# A nanobody against a DUF402 domain-containing protein

The target is a DUF402 domain-containing protein from Gammaproteobacteria.

Target sequence: MTIGHPKRYQYGSTAVLRYVLTDGRIEMAWPCRVVEDTDQLVALFIAAGTKYKADPKRTAAEKRANPSGPVPSGEYVWTADTLRLMLPQRMHSVWLFWDNDYKRRLNRFFINVEEPFRRSEIGFDTQDLTLDLIVQPDLTWSWRDEDEMQNHVREGFFTENLAMAARSECLSVVEEFSLASHPALSGWAEWTPHPDWDIPTISEEWASTPPTYWHRRSWAYGVSE

Starting nanobody, numbered sequentially along the chain: QVKLEESGGGSVQTGGSLRLTCAASGRTFFVQGIGWFRQAPGKEREFVSGISMFDSKTGYADSVKGRFTISRDNAKNTVDLQMNSLKPEDTAIYYCAANGGLLEIINPEDYDYWGQGTQVTVSS

All structures and binding outcomes here are computed predictions rather than measurements.

## Contacts across the binding loops

The predicted effect of G26N, F30R and F54L together is unfavorable to binding, so the starting design remains the baseline. In its CDR1, the G26 backbone hydrogen-bonds to target D145, and F30 rests against target M28 and W78. In CDR2, F54 lies against target A80, F97 and N107 and shares a backbone hydrogen bond with target N100. Losing the aromatic rings may be costly, but the variant cannot be placed reliably on the target.

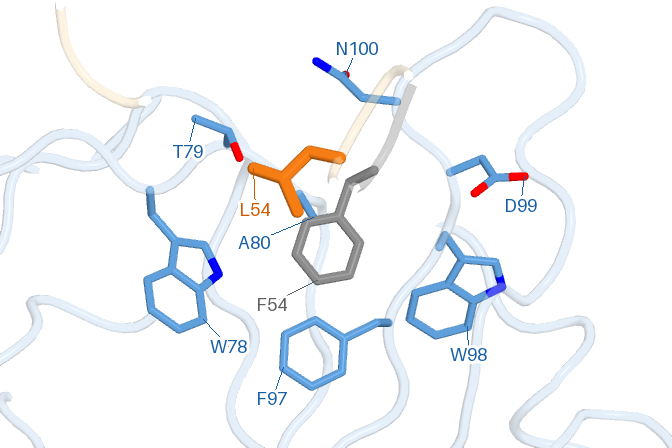
F54L is overlaid on the baseline pose near target A80, F97 and N100, with the old side chain gray, the new one orange and target residues blue. Only one of the repeated predictions is pictured each time, with dashes for its possible hydrogen bonds; the discussion ignores those that don't recur across predictions.

The S56G variant is set against the baseline, and its predicted binding is inferior, so it is dropped. S56 in CDR2 has no stable target contact, and the variant's pose is uncertain. The contacts do not explain this result.

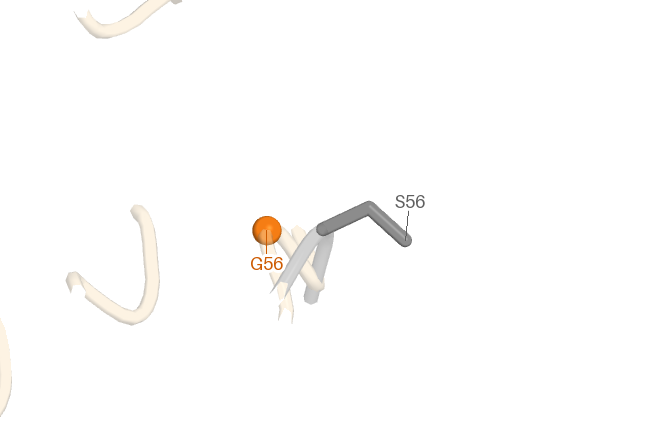
S56G is shown with no target residue near enough to draw.

The variant carrying G101S, L102Y and Y113R is predicted to bind less tightly than the baseline and is set aside. In the original CDR3, G101 grazes target Y52, Y76, V77 and T79, L102 brushes V77, and Y113 leans on target K57. Arginine could repel that lysine, though an unresolved pose leaves the cause open.

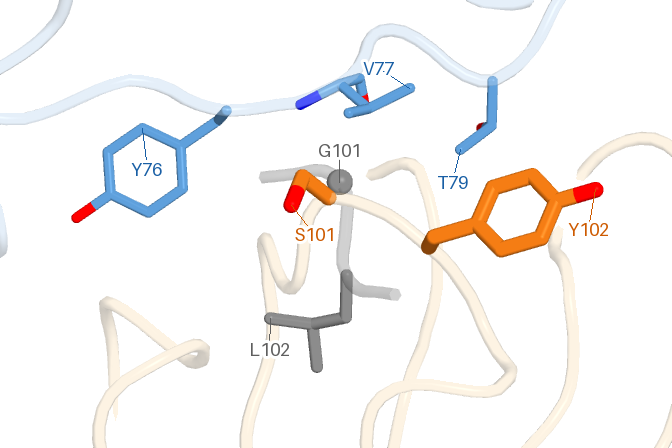
G101S and L102Y are shown with target Y76, V77 and T79.

Introduced into the binder, D112Q lowers the predicted affinity and is not kept. D112 in CDR3 sits against target K57 and Y76 and hydrogen-bonds to the tyrosine. Glutamine's contacts are uncertain, but it lacks the negative charge that plausibly suits the lysine.

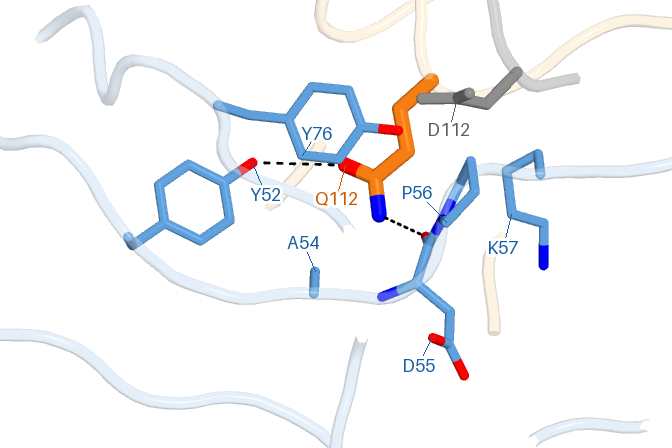
D112Q is shown near target P56, K57 and Y76.

The computed effect of F30K, Q32H and F54L on binding is unfavorable, and the baseline stands. Q32 in CDR1 lies against target W78 and T79, hydrogen-bonding to T79's backbone and side chain. Histidine may not reproduce that geometry, while the other mutations remove rings from largely nonpolar patches. No dependable pose emerges, and no single mutation can be blamed.

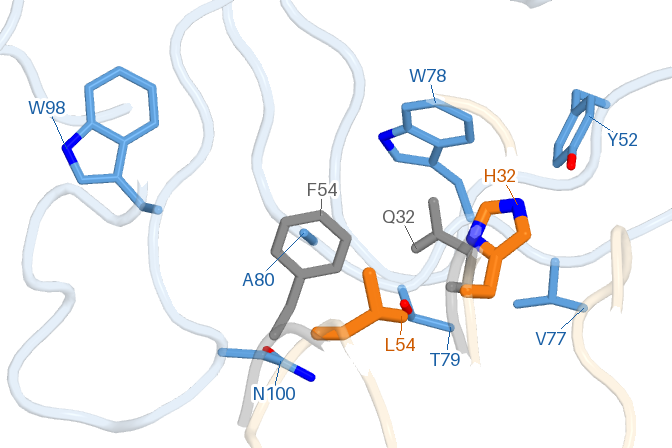
F54L and Q32H are overlaid on the baseline pose near target W78, T79, A80 and N100.

Compared with the baseline, the F54M variant has inferior modelled binding and is discarded. Its placement is unclear. Methionine is hydrophobic but flexible, and may be a poor substitute for a flat ring against target A80, F97 and N107.

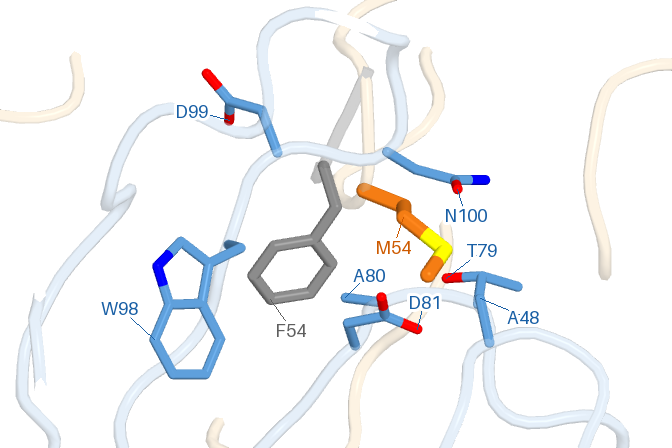
F54M is overlaid on the baseline pose near target A80, W98 and N100.

With R27I, G101K and D112L, the complex is expected to be less tight, so the baseline is unchanged. R27 in CDR1 forms salt bridges with target E27 and D128, which isoleucine cannot do. The variant also removes the acid beside target K57 and enlarges a glycine close to the target. Any of these could matter, and its pose is unresolved.

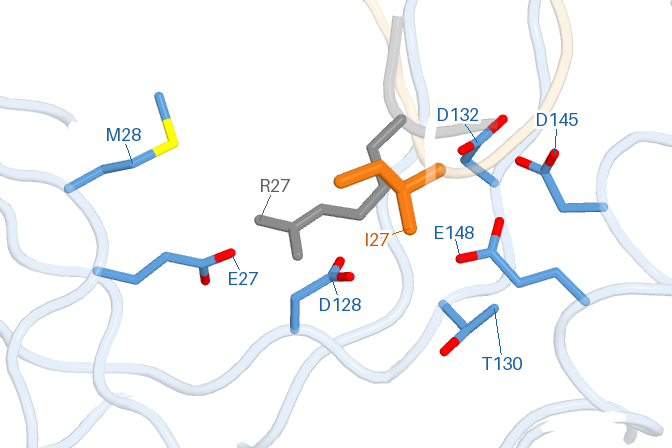
R27I is overlaid on the baseline pose near target E27, M28 and D128.

On its own, F54V compromises the predicted affinity and is rejected. The variant has no reliable pose, but short, branched valine probably cannot cover the surface around target F97. As with methionine, hydrophobicity alone seems insufficient.

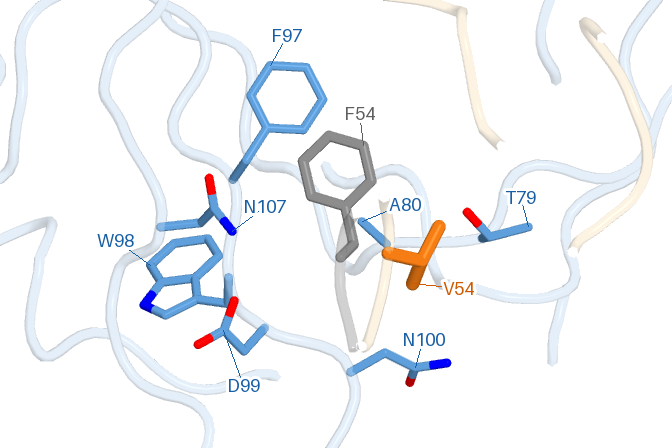
F54V is overlaid on the baseline pose near target A80, F97 and N107.

Together, F30V, L103F and D112E have an unfavorable predicted effect on binding and are left behind. Valine offers target M28 and W78 less surface, and glutamate keeps the charge near target K57 but lengthens its reach. L103 in CDR3 has no persistent partner in the baseline. The new contacts are uncertain, and these effects cannot be separated.

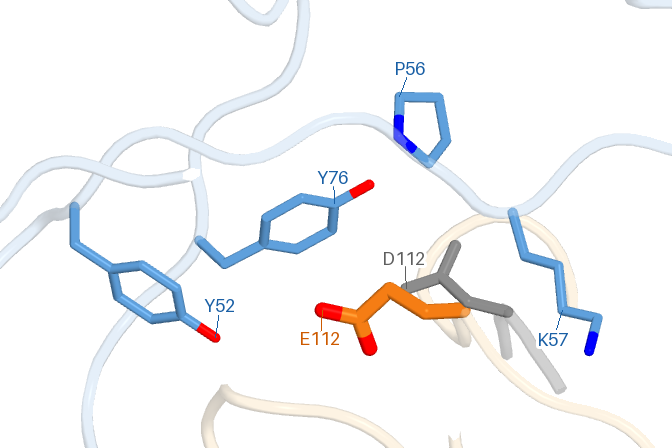
D112E is shown near target Y52, K57 and Y76.

Set against the baseline, the D55G variant is inferior in computed binding and is dropped. D55 in CDR2 rests on target N100. Glycine removes that side chain and may loosen the loop beside binder F54, although the variant cannot be positioned with confidence.

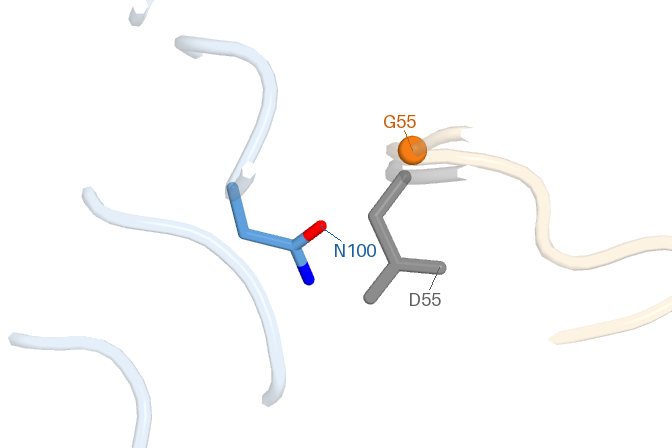
D55G is shown beside target N100.

The Q32T variant is predicted to hold the target less tightly than the baseline and is not retained. Its bound geometry is uncertain. Threonine can form hydrogen bonds, but may be too short to reach target T79 as glutamine does while lying along W78.

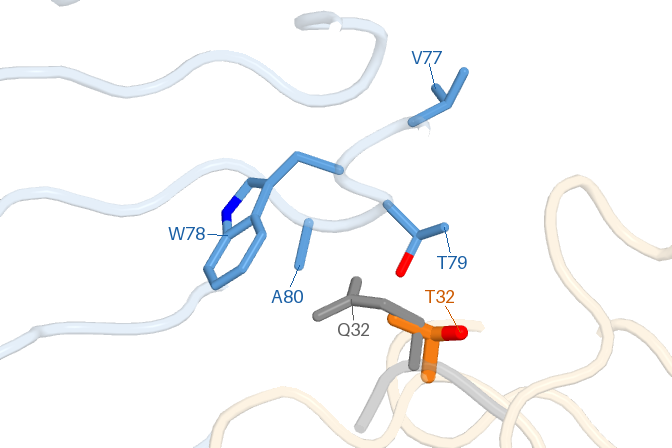
Q32T is shown with target V77, W78, T79 and A80.

Placed in the binder, R27D reduces the expected affinity, so the starting design is still the baseline. The mutation reverses the charge that pairs with target E27 and D128. Repulsion is a natural explanation, though there is no trustworthy pose to confirm it.

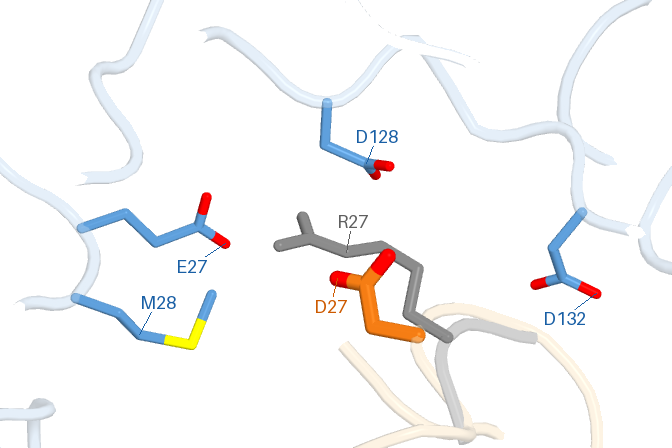
R27D is shown near target E27, D128 and D132.

## The end of CDR1 and the start of CDR3

The predicted effect of G33L on binding is favorable, and this variant becomes the baseline. Neither residue at this CDR1 position touches the target consistently. Elsewhere, binder F54 gains contact with target R108, while binder N74 loses its hydrogen bond to R108 and binder Y113 leaves target K57. Leucine may steady the loop, but direct contacts do not explain the gain.

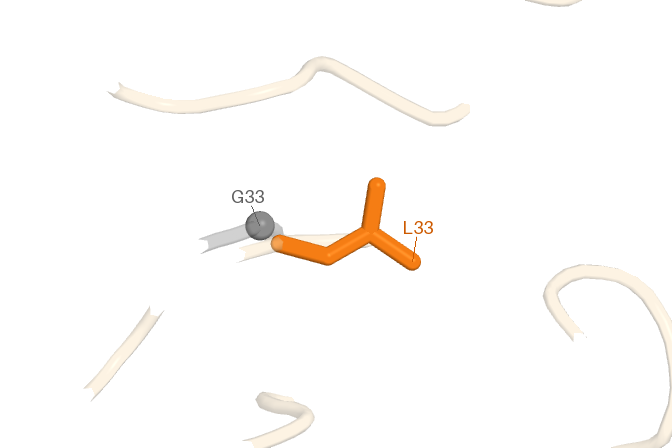
G33L is shown with no target residue near enough to draw.

The G100M variant is set against this baseline, and its predicted binding is superior, so it is carried forward. Position 100 in CDR3 keeps its backbone hydrogen bond to target Y52, and the new side chain settles against target P56 and Y76. Methionine probably covers nonpolar ring surfaces that glycine leaves unused.

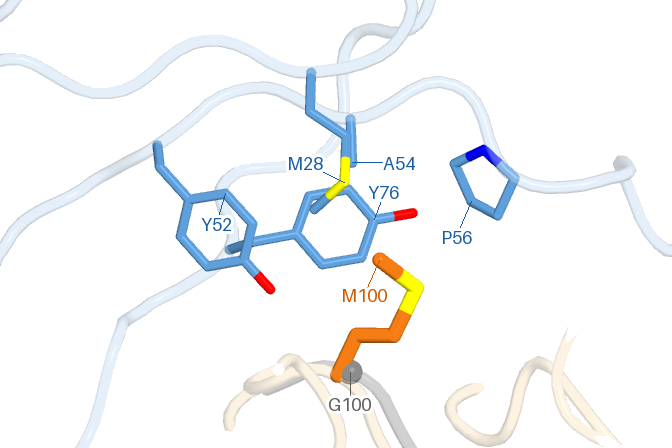
G100M is shown near target Y52, P56 and Y76.

## The patch around target M28, and the flanks of CDR2

With F30L, M53I and I106S, the complex is predicted to be tighter, and all three mutations join the baseline. Binder L30 keeps the contact with target M28 but not W78, and binder F29 also loses W78. In CDR2, M53's backbone hydrogen bond to target N107 gives way to a glancing contact of I53 with N107 and R108. Position 106 in CDR3 has no regular partner before or after. These contacts do not account for the gain, and no mutation can be credited alone.

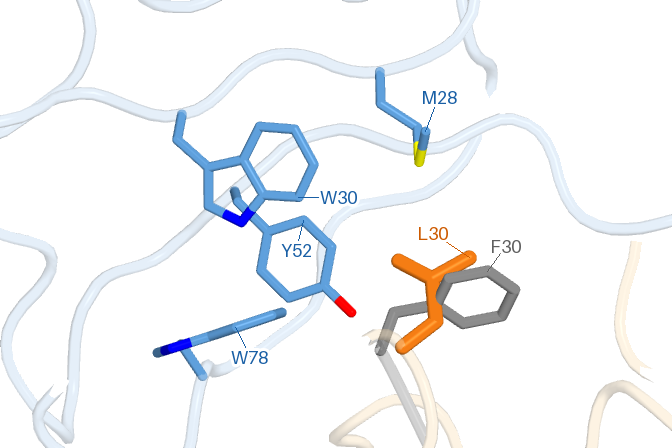
F30L is shown with target M28, W30, Y52 and W78.

Introduced into this binder, L30W compromises the modelled affinity, so leucine stays. The tryptophan reaches target W30 and W78 as well as M28. Binder T28 gains a hydrogen bond to target R144, while framework K3 loses a salt bridge to target E148. The bulky ring may shift the binder at a cost that its broader contact does not repay.

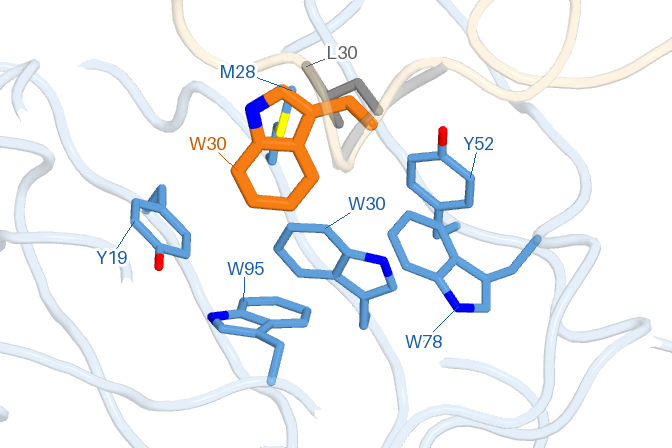
L30W is shown near target M28, W30, W78 and W95.

The computed effect of L30F, S52G and S56G on binding is favorable, and the variant becomes the baseline. Restored F30 touches target M28, as leucine does, and binder F29 regains target W78. CDR2 positions 52 and 56 have no lasting target contact before or after. Binder N74 loses its backbone hydrogen bond to target Q136, and binder K3 loses its salt bridge to target E148, so that loss alone is unlikely to explain L30W. S56G is unfavorable by itself in the starting design, so here its cost is either outweighed or altered by its new surroundings.

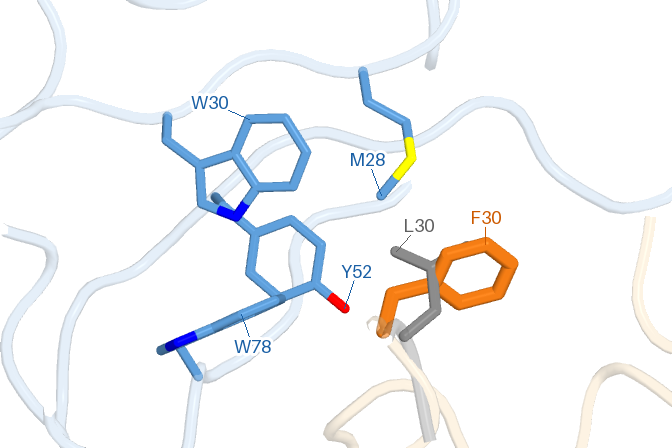
L30F is shown with target M28, W30, Y52 and W78.

## The interface as a whole

This baseline is the best design overall, differing from the start by G33L, S52G, M53I, S56G, G100M and I106S. Its predicted binding is far better than the starting design's, and its interface is modelled with confidence.

Final sequence: QVKLEESGGGSVQTGGSLRLTCAASGRTFFVQLIGWFRQAPGKEREFVSGIGIFDGKTGYADSVKGRFTISRDNAKNTVDLQMNSLKPEDTAIYYCAANMGLLEISNPEDYDYWGQGTQVTVSS

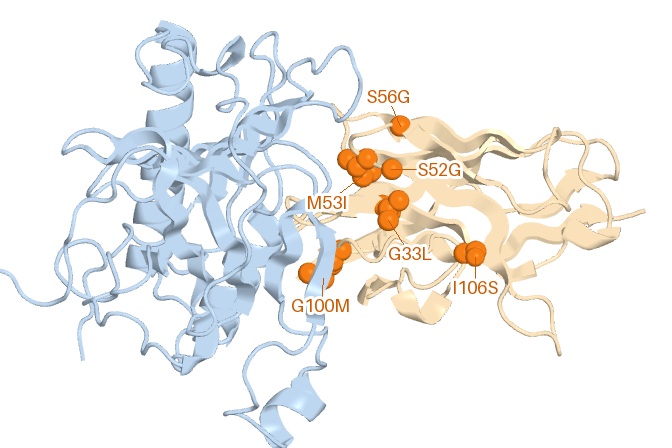
The whole final complex shows the target in pale blue and the binder in pale orange, with side chains that differ from the start as orange spheres.

In CDR1, the predictions favor a positive R27 against target E27 and D128, and a long, polar Q32 hydrogen-bonded to target T79. Binder F29, never varied, sits among target M28, W30, W78, W95 and F110. Position 30 suits phenylalanine or leucine against target M28, while tryptophan fares worse than leucine.

In CDR2, they favor aromatic F54 against target A80, F97 and N107, with D55 beside target N100. Framework N74 also meets N107.

In CDR3, they favor methionine over glycine at position 100, adding nonpolar contact with target Y76 while keeping the backbone bond to Y52. In the final model, binder G101 pairs its backbone with target V77, and binder L102, L103 and Y113 rest on target Y76, V77 and K57, respectively.

The predictions disfavor reversing the charge at binder position 27, shortening Q32 to threonine, trading F54's ring for methionine or valine, and removing D55's side chain. They also disfavor D112Q in the starting design, although D112 is not among the final contacts. They prefer leucine to glycine at position 33 even without a steady target contact, so positions just outside the interface also deserve attention.